Tuning a minibinder against an MmcQ/YjbR family protein

The target is an MmcQ/YjbR family DNA-binding protein from Actinomycetota: MGPIEKAIRGSCSDGMRLSTPTGRGEFSIARVDSKGIVLLLGAKEAWTPLPWSCIEGVGAFLAPREWVPIGSKYETTADARTLDGYLKGYMKRATAGWVAAVLERAGVIEIDRSRPARVRLR

The starting binder has 81 residues: QPPPKSKRELQGRNFLRGWASLPVPGSPEDWRASMREIMRRAGMPGIYELPFSEDADAVDLDMDGEEAAAALAKAKKKKKQ

This is the structural model for those sequences.
Amino acid sequence: MGPIEKAIRGSCSDGMRLSTPTGRGEFSIARVDSKGIVLLLGAKEAWTPLPWSCIEGVGAFLAPREWVPIGSKYETTADARTLDGYLKGYMKRATAGWVAAVLERAGVIEIDRSRPARVRLR
Amino acid sequence: QPPPKSKRELQGRNFLRGWASLPVPGSPEDWRASMREIMRRAGMPGIYELPFSEDADAVDLDMDGEEAAAALAKAKKKKKQ
């Protein structure tokens, strides 16, 4: 079990609701288990599964970097310098803002809510 | 277990049934293939192949509502090319 999986499974549970980083919306965790985490995102509550290999890879992505921009959910191309760009290696839709909220809740990252919003490993 | 109250609730149950049977994936490609099939069987749109999300929820900390609307309009123009 990787350290990020351990942190998330120790702090999050099925059915948990979280606020988006801006506080303007909410989302929920449909399932968190040994396979990964399943989120319900956006106004449509879109089922969004993420494997632990994706989530643990955020740690490897952030480790050699200090502050990393979250990236814009409206960008149609992956920007390899952003959390959004990393996550688009697993899925093409934007998920970075919600993933950042989960990681912050689990104590894995810090979010600097300036413009642009940025994250780093704690 | 009571019958589902909606098409969405049924879809969710079917997704979770497939999720429960999923072995731990060996690669990102294996994951995407498994999720594509599970989501297809559950009647859900696949998120791993869509290049852009038009979800209106604002989680983009970089932009206010006016900037987000402008960025969305610009992204739609790029999609038509």

The site centers on target strands carrying V38, W47, P49 and P51, flanked by K35, A43 to E45, and Y90 to R93. All structures and outcomes here are computed predictions, with nothing measured in an assay. Each mutant is made from the incumbent, the best design so far, and compared with it. Edited positions always belong to the binder.

Q: Binder W31, in helix 2, rests on target P49, L50 and P51. What does W to F at position 31 do?

A: It is predicted to be harmless, and the incumbent stays. Phenylalanine reaches the same residues, so the smaller ring seems sufficient.

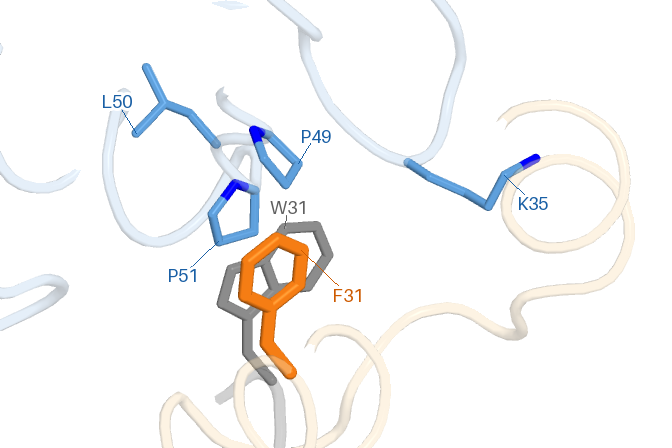
W to F at position 31 near target P49, L50 and P51, with the old side chain gray, the new one orange and target residues blue. Throughout, dashed lines are the polar contacts of just the one model drawn; the description keeps to bonds found in a majority of the models.

Q: The binder's loop residue S53 grazes target K73. What about S to D at position 53?

A: This is expected neither to help nor to hurt, and is dropped. Aspartate forms a salt bridge with target R93, perhaps offset by the cost of shedding water.

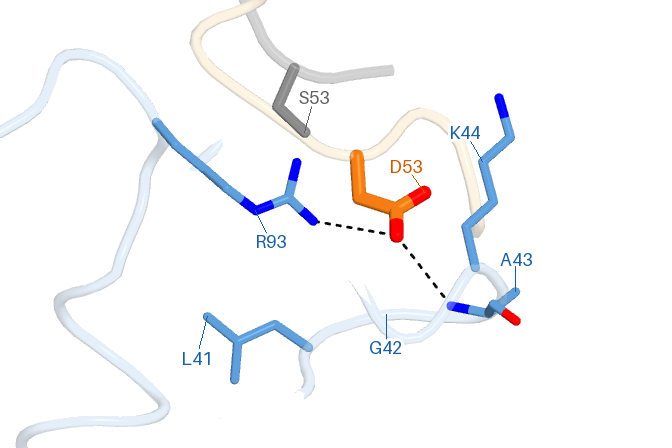
S to D at position 53, with target K44 and R93.

Q: Binder I47, in helix 3, contacts target T48, M91 and R93 and shares a backbone hydrogen bond with K92. How does I to Y at position 47 fare?

A: The edit is predicted to be neutral and is not kept. Tyrosine moves to target A46 and W47, apparently trading one patch for another.

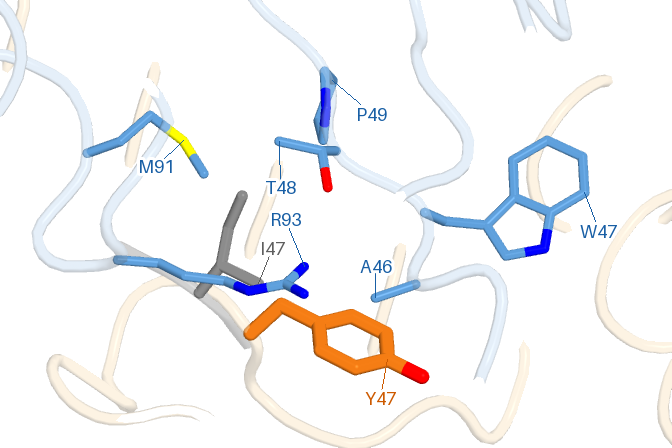
I to Y at position 47, with target A46, W47, M91 and R93.

Q: Binder E49, also in helix 3, only brushes target K92. Does E to D at position 49 matter?

A: No change is predicted, so the incumbent stands. The shorter acid makes no lasting target contact, but there was little to lose.

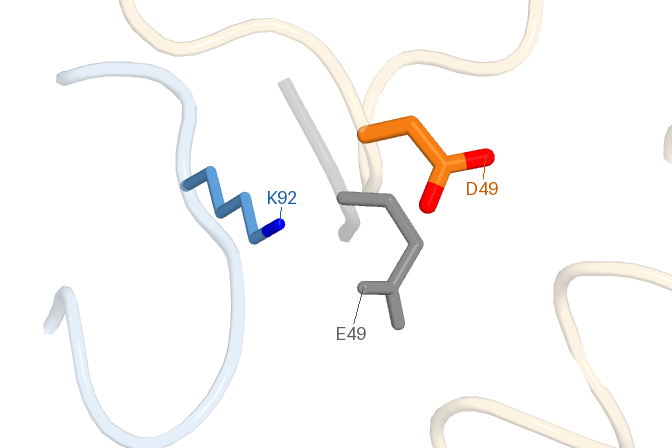
E to D at position 49, with target K92.

Q: Binder I47 lies along target T48 and M91 to R93, while binder P51, in the same helix, hardly reaches K92. What happens with I to Y at position 47 plus P to L at position 51?

A: The pair is predicted to stabilize the complex, and this mutant becomes the incumbent. The pose shifts. Binder Y47 lies against target A46 and W47 and hydrogen-bonds to the W47 backbone. Binder L51 contacts target M91 and R93 and makes backbone hydrogen bonds with K92 and R93.

Unlike proline, leucine has a backbone NH to donate, and it may fill the place that tyrosine vacates. Since tyrosine alone was neutral, the gain likely comes from leucine or from the combination.

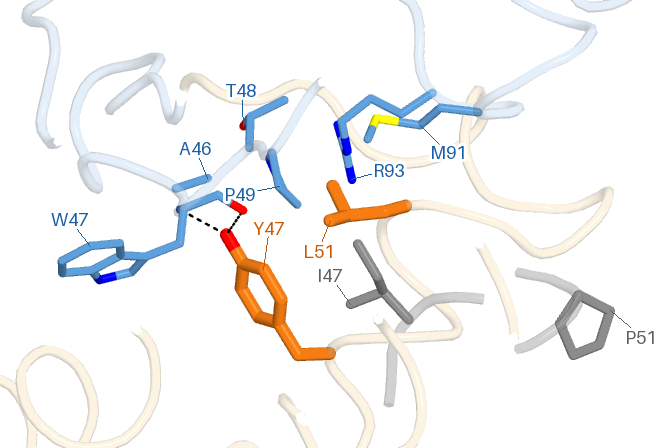
I to Y at position 47 and P to L at position 51, with target A46, W47, M91 and R93.

Q: In a binder loop, D62 forms a salt bridge with target K73. What follows from D to N at position 62?

A: This is expected to hurt and is discarded. Asparagine touches target K44 and hydrogen-bonds to the A43 backbone. The salt bridge goes, as does binder L51's backbone bond with target R93, and either loss may matter in this setting.

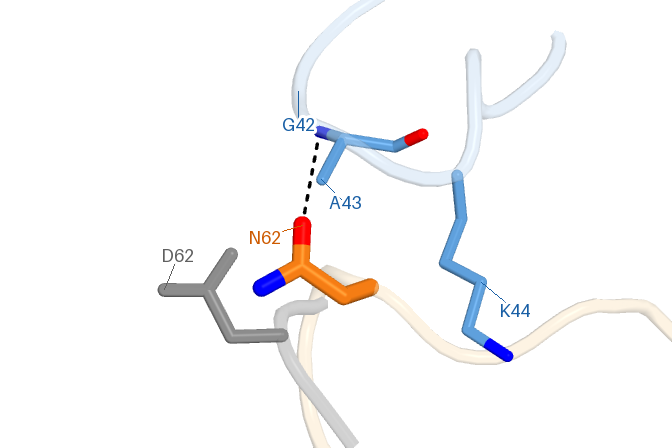
D to N at position 62, with target A43 and K44.

Q: Binder G12, in helix 1, skims target W47, and binder M39, in helix 2, rests on P49. What about G to L at position 12 with M to Y at position 39?

A: Together they are predicted to be harmful, so neither is kept. Leucine contacts target W47, and the new tyrosine hydrogen-bonds to its backbone while still touching P49. However, binder L16 loses its contact with W47, and binder Y47 loses its hydrogen bond there. Crowding is plausible, though neither edit can be singled out.

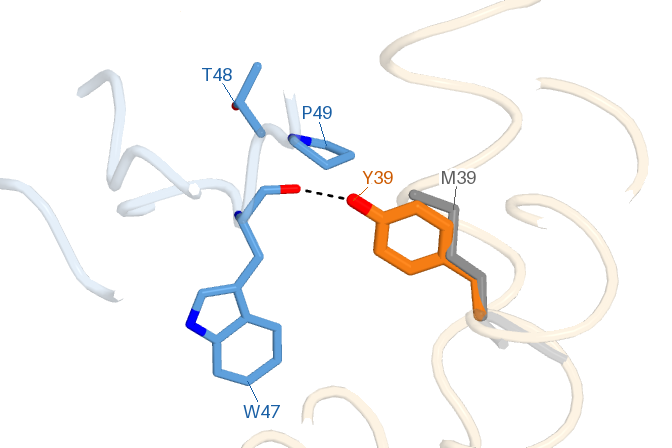
M to Y at position 39, with target W47, T48 and P49.

Q: Binder K80, in helix 4, has no lasting target contact. What does K to Q at position 80 do?

A: It is predicted to be harmless and is not adopted. Glutamine likewise stays clear of the target.

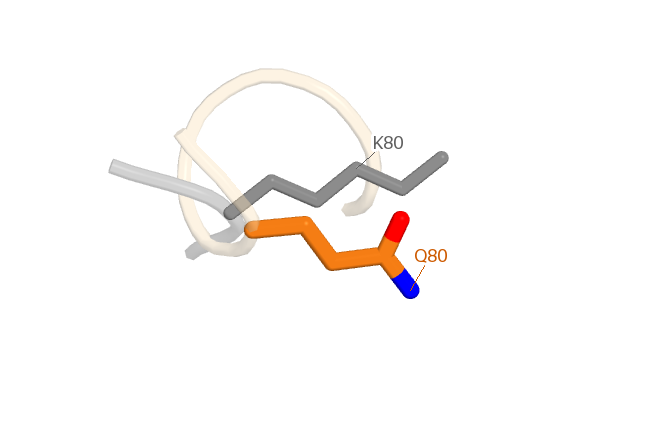
K to Q at position 80, with no target residue close enough to draw.

Q: In the incumbent carrying Y47 and L51, binder W31 still covers target P49, L50 and P51. How does W to F at position 31 fare here?

A: This time it is expected to help, and it joins the incumbent. Phenylalanine keeps target P49 and P51 but releases L50. The smaller ring may suit the shifted pose, although the contacts do not clearly explain the gain.

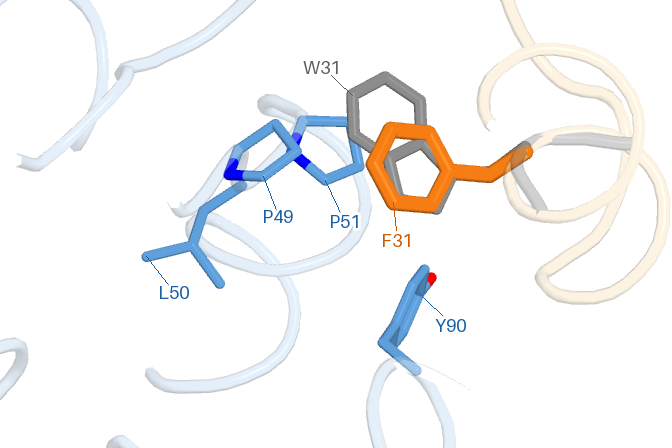
W to F at position 31, with target P49, L50, P51 and Y90.

Q: Binder R8, in helix 1, hydrogen-bonds to the backbone of target K44 and E45 and leans on E45 and W47. Binder D62 now touches target A43 and bonds to its backbone. What comes of R to Y at position 8 with D to E at position 62?

A: The mutant is predicted to destabilize the complex and is set aside. Glutamate keeps the A43 contacts and adds target G42, while tyrosine holds nothing steadily. Losing arginine's long reach and hydrogen bond donors is the likelier cause, but neither edit is tested alone.

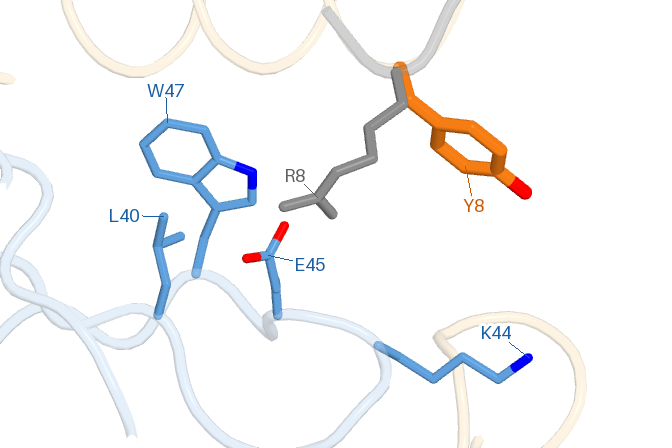
R to Y at position 8, with target K44, E45 and W47.

Q: The binder's loop residue L22 lies against target K35 and bonds to it through its own backbone. What about L to Q at position 22?

A: The predicted effect is neutral, leaving the incumbent in place. Glutamine keeps both interactions, probably because neither needs leucine's branched tip.

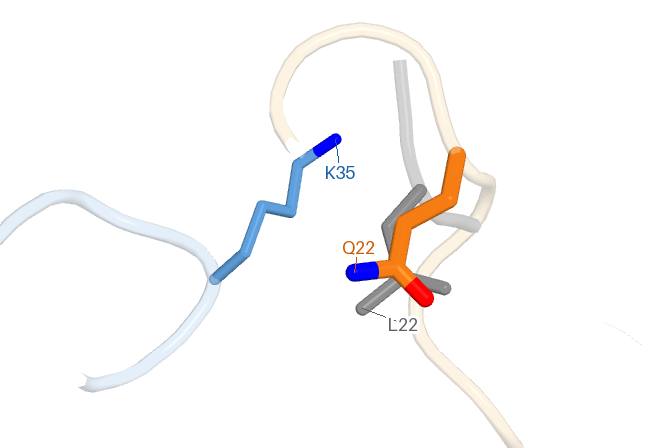
L to Q at position 22, with target K35.

Q: Binder F31 sits on target P49 and P51. How does F to Q at position 31 compare?

A: It is predicted to be harmless but is not carried forward. Glutamine keeps target P51 and hydrogen-bonds to target S53, which may make up for leaving P49. An aromatic ring seems optional here.

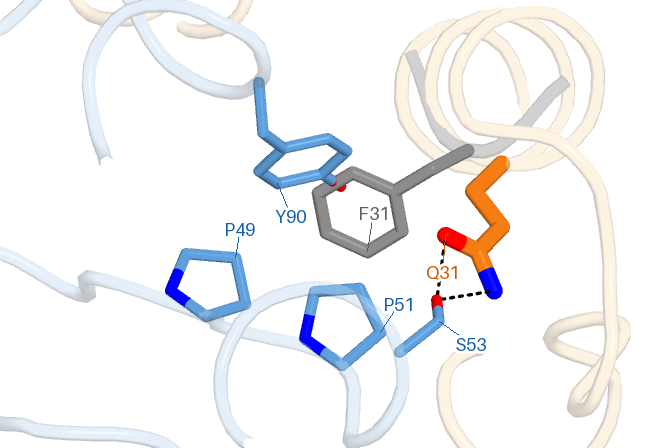
F to Q at position 31, with target P49, P51 and S53.

Q: The binder's loop residue M44 touches target W47, and binder F52, in helix 3, touches Y90 and M91. What do M to L at position 44 and F to W at position 52 do together?

A: They are expected to hurt, and both are dropped. Leucine keeps target W47, while tryptophan adds P49 and a hydrogen bond to the Y90 backbone. Hydrogen bonds elsewhere, to target K35, G89 and R93, disappear. The larger ring may disturb the fit, but the cause is unresolved.

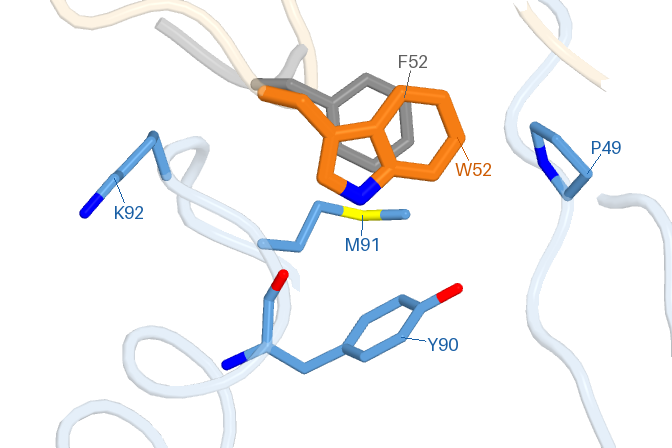
F to W at position 52, with target P49, Y90 and M91.

Q: Binder P28, in helix 2, meets target Y90. What is the effect of P to F at position 28?

A: Neither help nor harm is predicted, and the incumbent remains. Phenylalanine keeps target Y90 and adds P51. The bonds to K35, G89 and R93 that the previous mutant lost also go here, so their loss alone probably does not explain its setback.

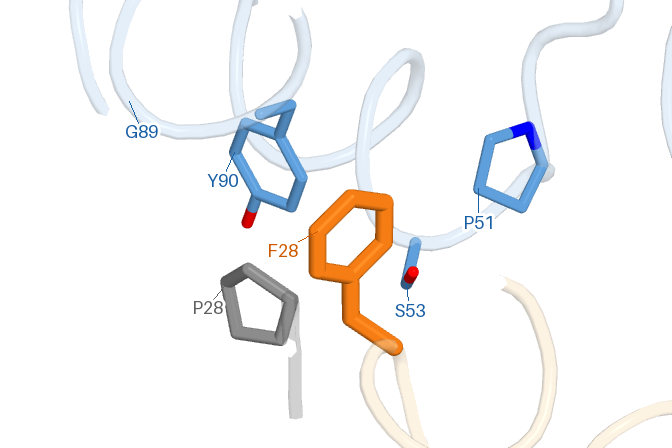
P to F at position 28, with target P51 and Y90.

Q: With F31 in the incumbent, binder D62 touches target A43 and bonds to its backbone. What does D to N at position 62 do now?

A: Here it is predicted to be helpful, and the mutant takes over as incumbent. Asparagine only grazes target A43 and K44. Elsewhere, binder S53 gains a backbone hydrogen bond to target R93 and binder E54 settles against K92, while binder L51 lets go of R93. Aspartate has no salt bridge to lose this time, which may explain the reversal, and any benefit looks indirect.

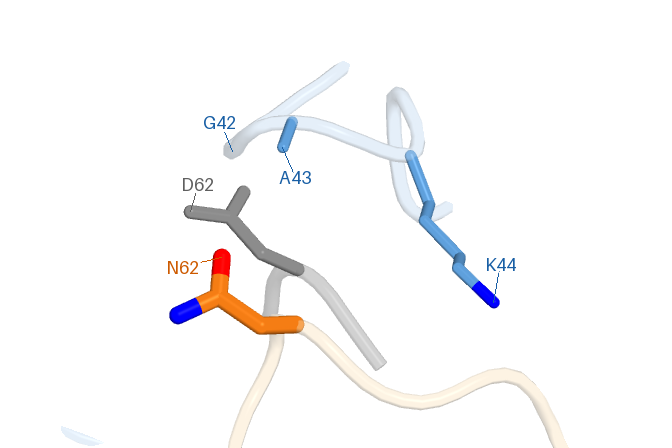
D to N at position 62, with target G42, A43 and K44.

Q: Binder F15, in helix 1, covers target V38 and P49. What about F to L at position 15?

A: The edit is predicted to destabilize the complex and is rejected. Leucine turns to target W47, and backbone bonds from binder L50 and S53 to target R93 are lost. It probably cannot span V38 and P49 as the flat ring does.

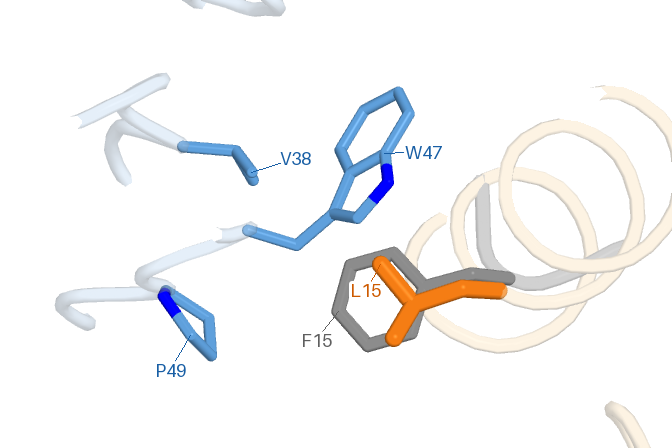
F to L at position 15, with target V38, W47 and P49.

The best design overall carries F31, Y47, L51 and N62, and is predicted to be far better than the start, with a confidently modelled interface: QPPPKSKRELQGRNFLRGWASLPVPGSPEDFRASMREIMRRAGMPGYYELLFSEDADAVDLNMDGEEAAAALAKAKKKKKQ

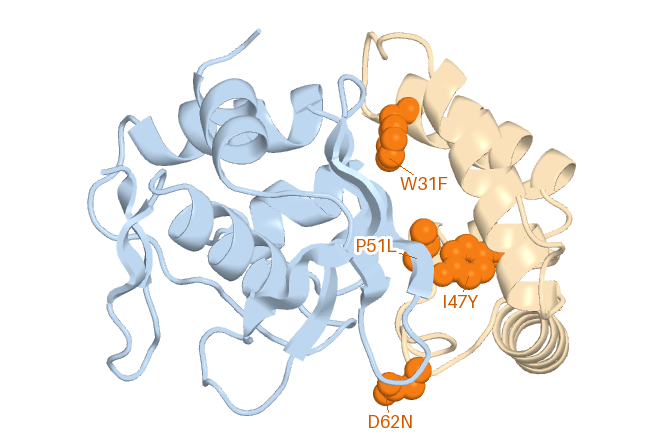
The final complex, with the target pale blue, the binder pale orange and side chains that differ from the start as orange spheres.

The predictions favor a binder that covers target V38, W47, P49 and M91 with nonpolar surface and hydrogen-bonds to the exposed backbone nearby. That means an aromatic ring at binder position 15, and tyrosine at 47 paired with leucine at 51, whose backbone meets target K92. Arginine at 8, reaching the backbone of target K44 and E45, appears worth keeping. Binder W19, spanning target D33 to V38 and P49, also carries the modelled interface but is never varied.

In the shifted pose, position 31 favors phenylalanine over tryptophan and tolerates glutamine, while asparagine at 62 is favored only with F31 present. Positions 22, 28, 49, 53 and 80 accept the substitutions tried. The predictions discourage shrinking F15, enlarging positions 12 and 39 together, combining L44 with W52, and combining Y8 with E62.